Student: The target is the CopG domain protein DNA-binding domain protein from Brachyspira, possibly just one domain of it: MVLELPSTLKKNIENIAKEKNISESKLIENAIIEYLEDYYDYKIILEAEERLKKGEELYSIDEVKKDLNIK

The starting nanobody is: QVQLQESGGGLVQAGSSLRLACAATGSDFPPRLMGWYRQAPGKQRGMVAIISYKGNSIYADSVKGRFTISRDNAKNTVYLQMNSLKPEDTATYYCHAVGYSLLGGGFVYFEYWGQGTQVTVSS

Predicted structure:
Amino acid sequence: MVLELPSTLKKNIENIAKEKNISESKLIENAIIEYLEDYYDYKIILEAEERLKKGEELYSIDEVKKDLNIK
Amino acid sequence: QVQLQESGGGLVQAGSSLRLACAATGSDFPPRLMGWYRQAPGKQRGMVAIISYKGNSIYADSVKGRFTISRDNAKNTVYLQMNSLKPEDTATYYCHAVGYSLLGGGFVYFEYWGQGTQVTVSS
């Protein structure tokens, strides 16, 4: 995958990476991982809400694994 | 190895309050979801409340308005404030933690249960 970013965003990434004393690549990686972690947290909560609507109070993580295609 | 340490259970009279706490230790990264389940003798274990890392929470209908789940991410600790307790709330309460990691090139998933703390509500 090739990632193209607007020039103003690239400059912000450069400045923040220098401030944190890390590479630009590491900064981008950390931001994406944080987004994905919050995304999966939210999907799990939505699944739990759906089970409650069906009258199911027992939460099972196996359905989340299937939805996220985790082997 | 991750361990869940539960505290705060006990014997109280109906209408009383209790606060449960559960601390997660021994993890390389914090649990994402934490929550509480309960099981009375002869019953299935049922969800009480779940809270995400960012604080989004859901509750079983039987406890809405009476119980509040919260967490302290700096301590990897989840709390359950139980108000207006009823005899029907009598159960063993289990802490539950779910974590996953996207670091290291794979999707790693783990799940842990506490040993349980007894809550008994007398009339």

Tutor: Every structure and outcome here is computed rather than measured.

Student: Numbering each chain sequentially, does R32->P/Y53->N/Y100->L/Y109->F in the nanobody weaken binding?

Tutor: Yes, drastically, by prediction. In the starting design, our template, CDR1's R32 forms salt bridges with target E37, D38 and D41, while CDR3's Y100 hydrogen-bonds to target E37 and D41. Proline and leucine cannot supply those side-chain bonds, but this design has no reliable pose, and no single replacement can be blamed.

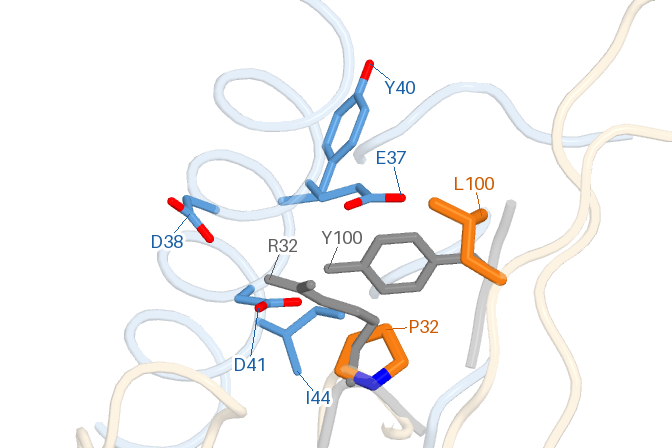
Y100->L and R32->P are overlaid on the template's pose near target E37, D38 and D41, with old side chains gray, new ones orange and target residues blue. The close-ups each come from a single predicted structure, whose polar contacts are dashed; a bond that most other predictions lack is treated as absent in the text.

Student: Estimate whether R32->K/L103->I improves, impairs or maintains binding.

Tutor: It likely impairs it. Lysine keeps the charge, but may bridge the target's acids less well than arginine's broad guanidinium group. CDR3's L103, which rests on target I33, changes too, and the new contacts are uncertain.

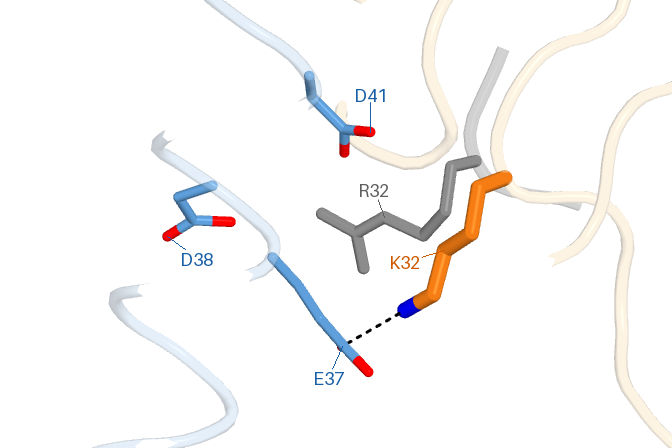
R32->K is shown with target E37, D38 and D41.

Student: Can H96->Y/V98->P out-bind the template?

Tutor: No, it is predicted to fall short. In CDR3, H96 lies against target Y59 and V98 grazes target I61. A bulkier ring or a backbone-constraining proline might distort the loop's base, though no dependable pose emerges to check.

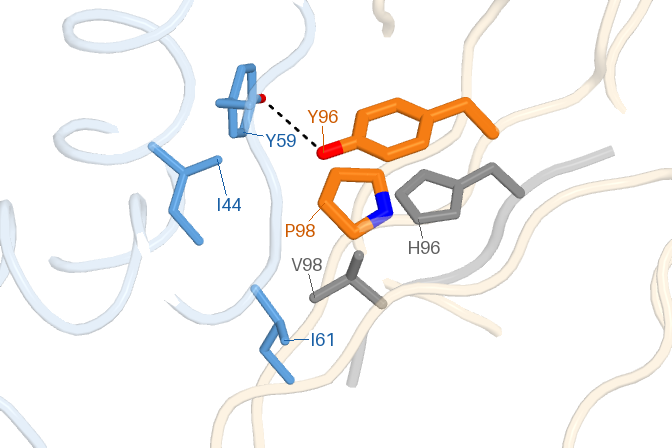
H96->Y and V98->P are shown with target Y59 and I61.

Student: Characterise the effect of S52->L/Y100->I on binding.

Tutor: Very unfavourable in the prediction, with no convincing pose. CDR2's small S52 sits at the edge of target D41 and I45, where leucine might crowd. Isoleucine also gives up Y100's side-chain hydrogen bonding, so the cause is ambiguous.

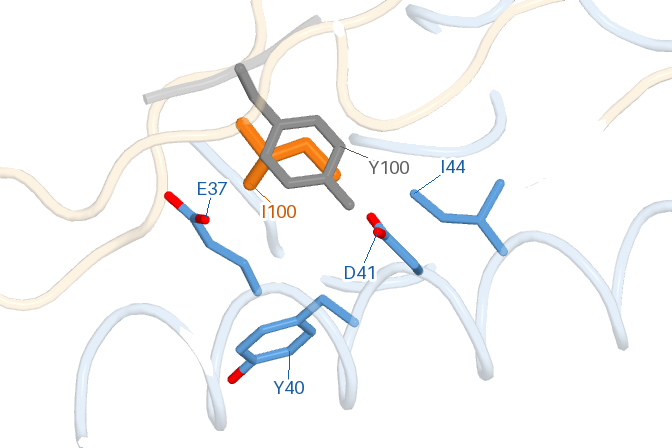
Y100->I is shown with target E37, Y40 and D41.

Student: How does R32->N/I50->V/Y100->N/Y109->D change affinity?

Tutor: It probably lowers it. R32's charge goes, and shorter side chains replace Y100, CDR2's I50 on target I45 and Y59, and CDR3's Y109 on target I61 and K65. The model cannot place this design confidently.

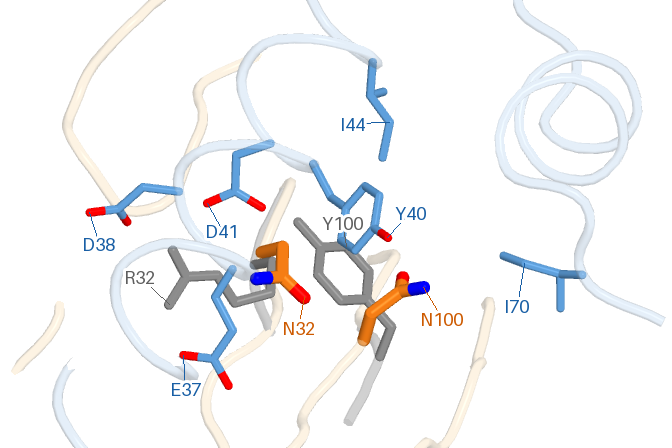
R32->N and Y100->N are overlaid on the template's pose near target E37, D38 and D41.

Student: Is R32->K/I58->N a gain or a loss?

Tutor: A heavy predicted loss, again without a trustworthy pose. CDR2's I58 lies on target A48 and E49, where polar asparagine may fit poorly. Both lysine designs falter, which suggests arginine matters at 32, although neither isolates it.

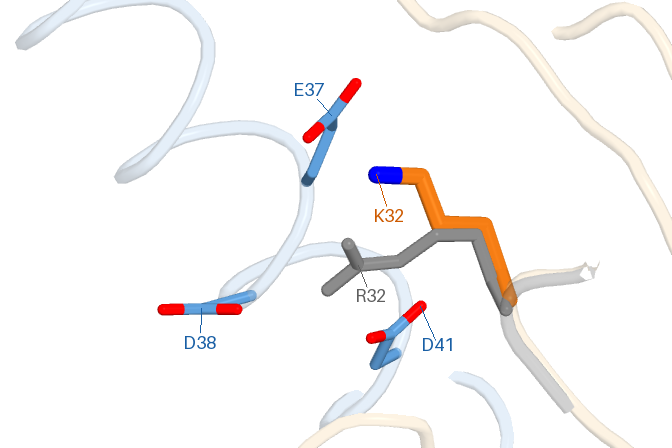
R32->K is overlaid on the template's pose near target E37, D38 and D41.

Student: Does L33->I/Y53->R weaken binding?

Tutor: No, it is predicted to strengthen it, and this becomes the template. The binder's I33 keeps leucine's contacts with target I44 and I45 and adds target D41. CDR2's R53, like the tyrosine, only brushes target D41, though its charge may suit this acidic helix. The binder's F107 also gains target I61.

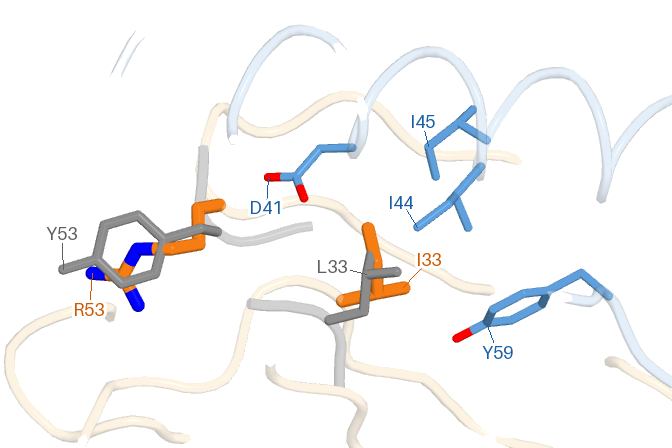
L33->I and Y53->R are shown with target D41, I44 and I45.

Student: Does I58->A/V98->I/F107->R/F110->Y improve, impair or maintain binding?

Tutor: It likely improves it, so all four replacements carry forward. The binder's I98 meets target I61 and V64, where valine met target Y59, and Y110 skims target I61. Yet A58 retains only target E49, and R107 abandons phenylalanine's hydrophobic contacts with target I61, V64, L68 and I70. The contacts don't readily explain the gain.

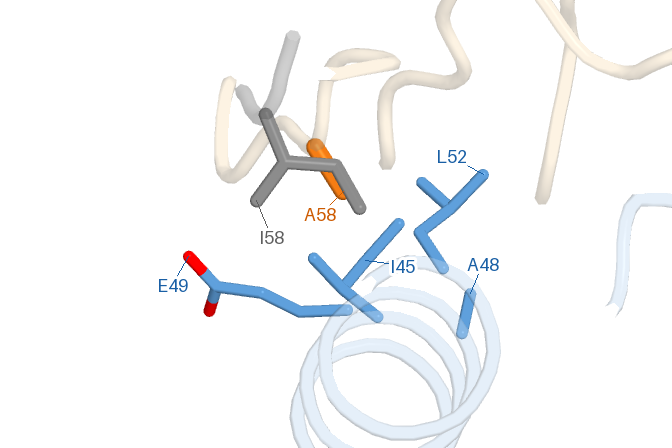
I58->A is shown with target A48, E49 and L52.

Student: Can I50->V/N56->T out-bind the template?

Tutor: No, it falls short in the prediction. In CDR2, valine keeps target I45 but loses target A48, while threonine adds target Y42 to asparagine's contact with target I45. The binder's I98 also loses target V64. Reduced hydrophobic packing may outweigh the new contact.

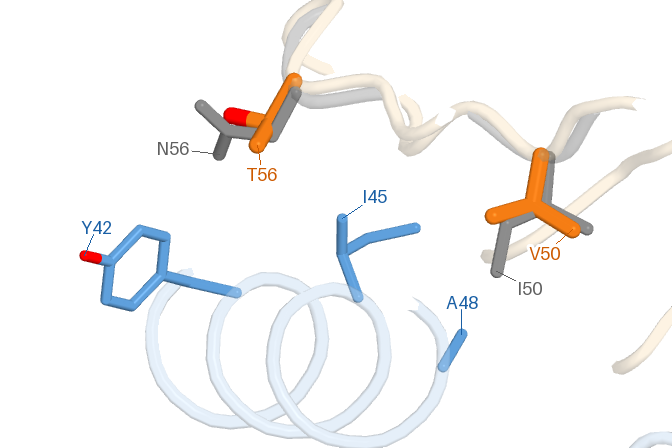
I50->V and N56->T are shown with target Y42, I45 and A48.

Student: What is the effect of S57->A/L103->K?

Tutor: Neutral: predicted binding is about the same, and the template stays. CDR2's position 57 remains peripheral. Lysine rests on target I33 as leucine does, presumably through its aliphatic stem.

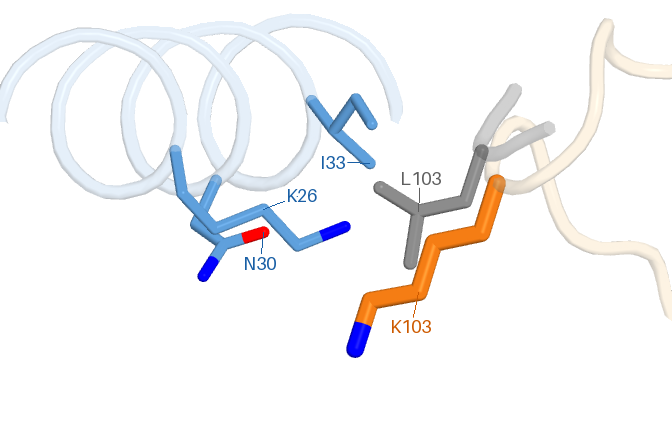
L103->K is shown with target K26, N30 and I33.

Student: How does K54->F/S101->A change affinity?

Tutor: It probably lowers it. CDR2's K54 forms a salt bridge with target D38, which uncharged phenylalanine hardly reaches. Position 101 grazes target E37 either way, but its CDR3 neighbours Y100 and L102 lose their hold on that residue. Both losses may contribute.

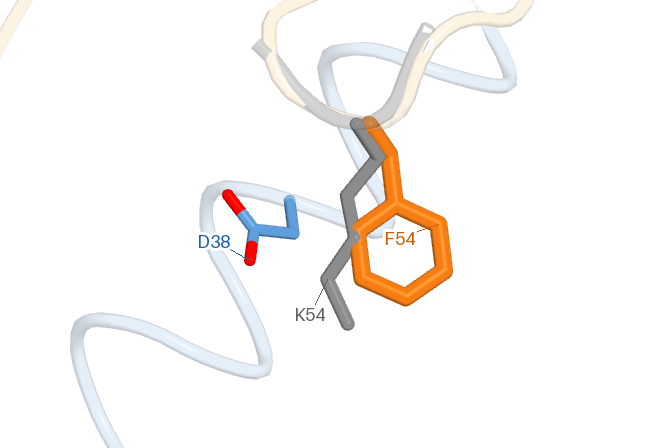
K54->F is shown with target D38.

Student: Is Y109->Q/Y110->F a gain or a loss?

Tutor: Seemingly a wash in the prediction, so the template stands. Y109 lies on target I61, K65 and I70 and hydrogen-bonds to that lysine, whereas neither new residue makes a lasting contact. Those tyrosine contacts appear dispensable.

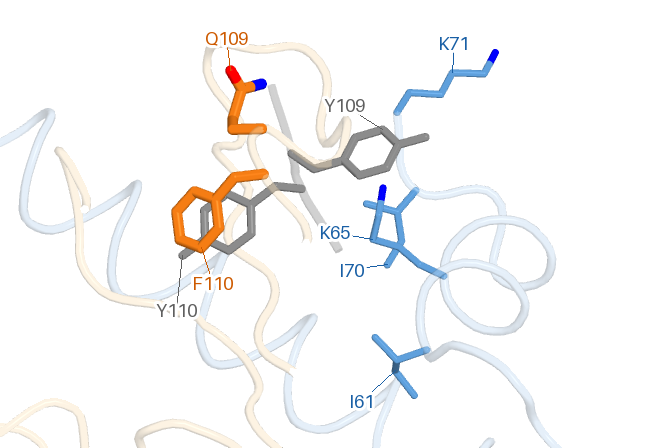
Y109->Q and Y110->F are shown with target I61, K65 and I70.

Student: Does I33->V/S52->T/Y59->I/L103->Y in the nanobody weaken binding?

Tutor: No, predicted binding looks unaffected, and nothing carries forward. Valine keeps target I44 but loses target D41, while positions 52 and 59 keep their partners. Y103 still touches target I33 and adds a hydrogen bond to target N30. Gains and losses may cancel.

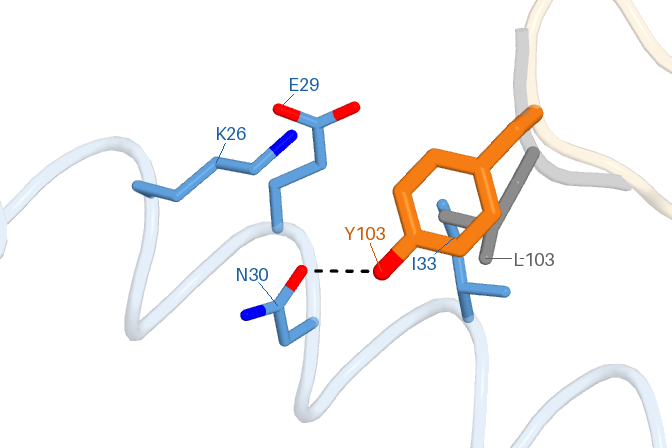
L103->Y is shown with target N30 and I33.

Student: Estimate whether Y100->A/Y109->E improves, impairs or maintains binding.

Tutor: It likely improves it, giving a new template. Alanine surrenders Y100's hydrogen bonds to target E37 and D41, while E109 trades tyrosine's contacts for a salt bridge with target K65. The binder's R53 now bridges target E37 and D38, as R32 and K54 lose their bridges to the latter. Better charge pairing may explain the gain. Y100 is dispensable here, so its loss need not explain the earlier setbacks.

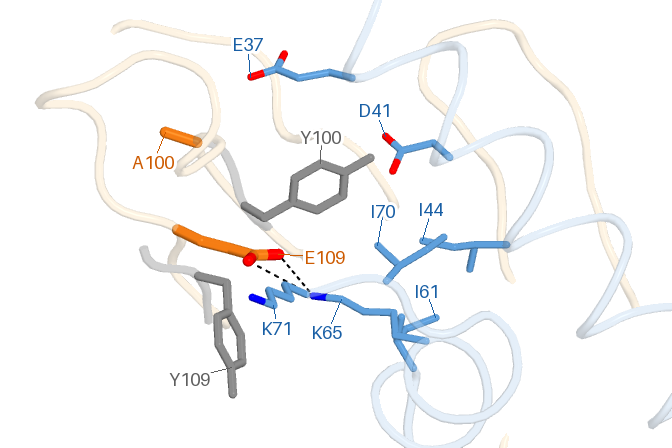
Y100->A and Y109->E are shown with target E37, D41 and K65.

Student: Can I51->Y/R53->S/H96->F/E109->D out-bind the template?

Tutor: No, it is predicted to fall far short, with no credible pose. Serine cannot replace R53's salt bridges to target E37 and D38, and shorter aspartate may struggle to reach target K65. The binder's I51 and H96 hardly touch the target, but their aromatic replacements could disturb the nanobody itself.

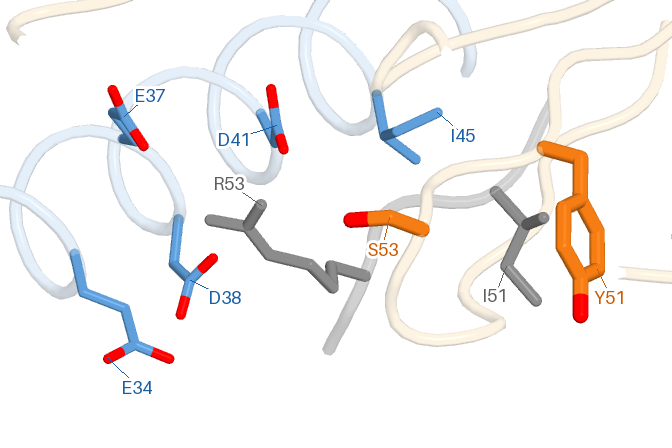
R53->S and I51->Y are shown with target E37, D38 and I45.

Student: Characterise the effect of R32->V/I33->A.

Tutor: Strongly unfavourable for predicted binding. R32's salt bridge to target D41 disappears, as does the contact between the binder's I33 and target I45. Both smaller residues touch only target I44. The pose shifts and R53 loses target D38, suggesting that this CDR1 pair anchors the interface, despite some new contacts elsewhere.

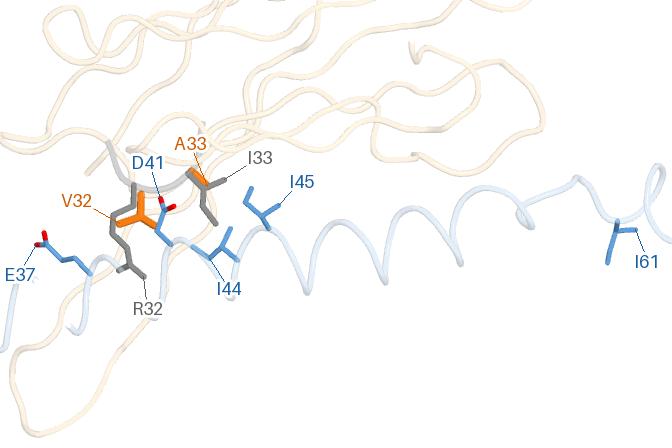
R32->V and I33->A are shown with target E37, D41, I44 and I45.

Student: Which design comes out best?

Tutor: The one carrying L33->I/Y53->R/I58->A/V98->I/Y100->A/F107->R/Y109->E/F110->Y. It is predicted to bind far better than the start, with a moderately confident interface: QVQLQESGGGLVQAGSSLRLACAATGSDFPPRIMGWYRQAPGKQRGMVAIISRKGNSAYADSVKGRFTISRDNAKNTVYLQMNSLKPEDTATYYCHAIGASLLGGGRVEYEYWGQGTQVTVSS

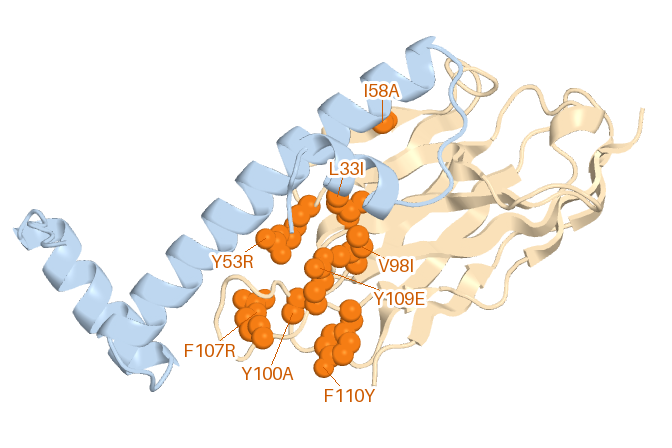
The final complex shows the target in pale blue, the binder in pale orange and side chains that differ from the start as orange spheres.

Student: What does this target want from a binder?

Tutor: The predictions favor positive charge facing its acidic helix. In the final model, the binder's R32 pairs with target D41, R53 with target E37 and D38, and R107 with target E37, while K54 lies against target D38. Alongside, they favor substantial aliphatic side chains: the binder's I33 on target I44 and I45, I50 on target I45 and I61, and I98 on target I61. Glutamate at binder position 109 complements target K65.

Small alanines are accommodated at binder positions 58 and 100, and position 103 tolerates varied chemistry. The predictions discourage replacing R32, even with lysine, removing the charge at 53 or 54, shrinking I50, or cutting the binder's I33 to alanine. Because replacements always come in groups, these preferences remain inferences.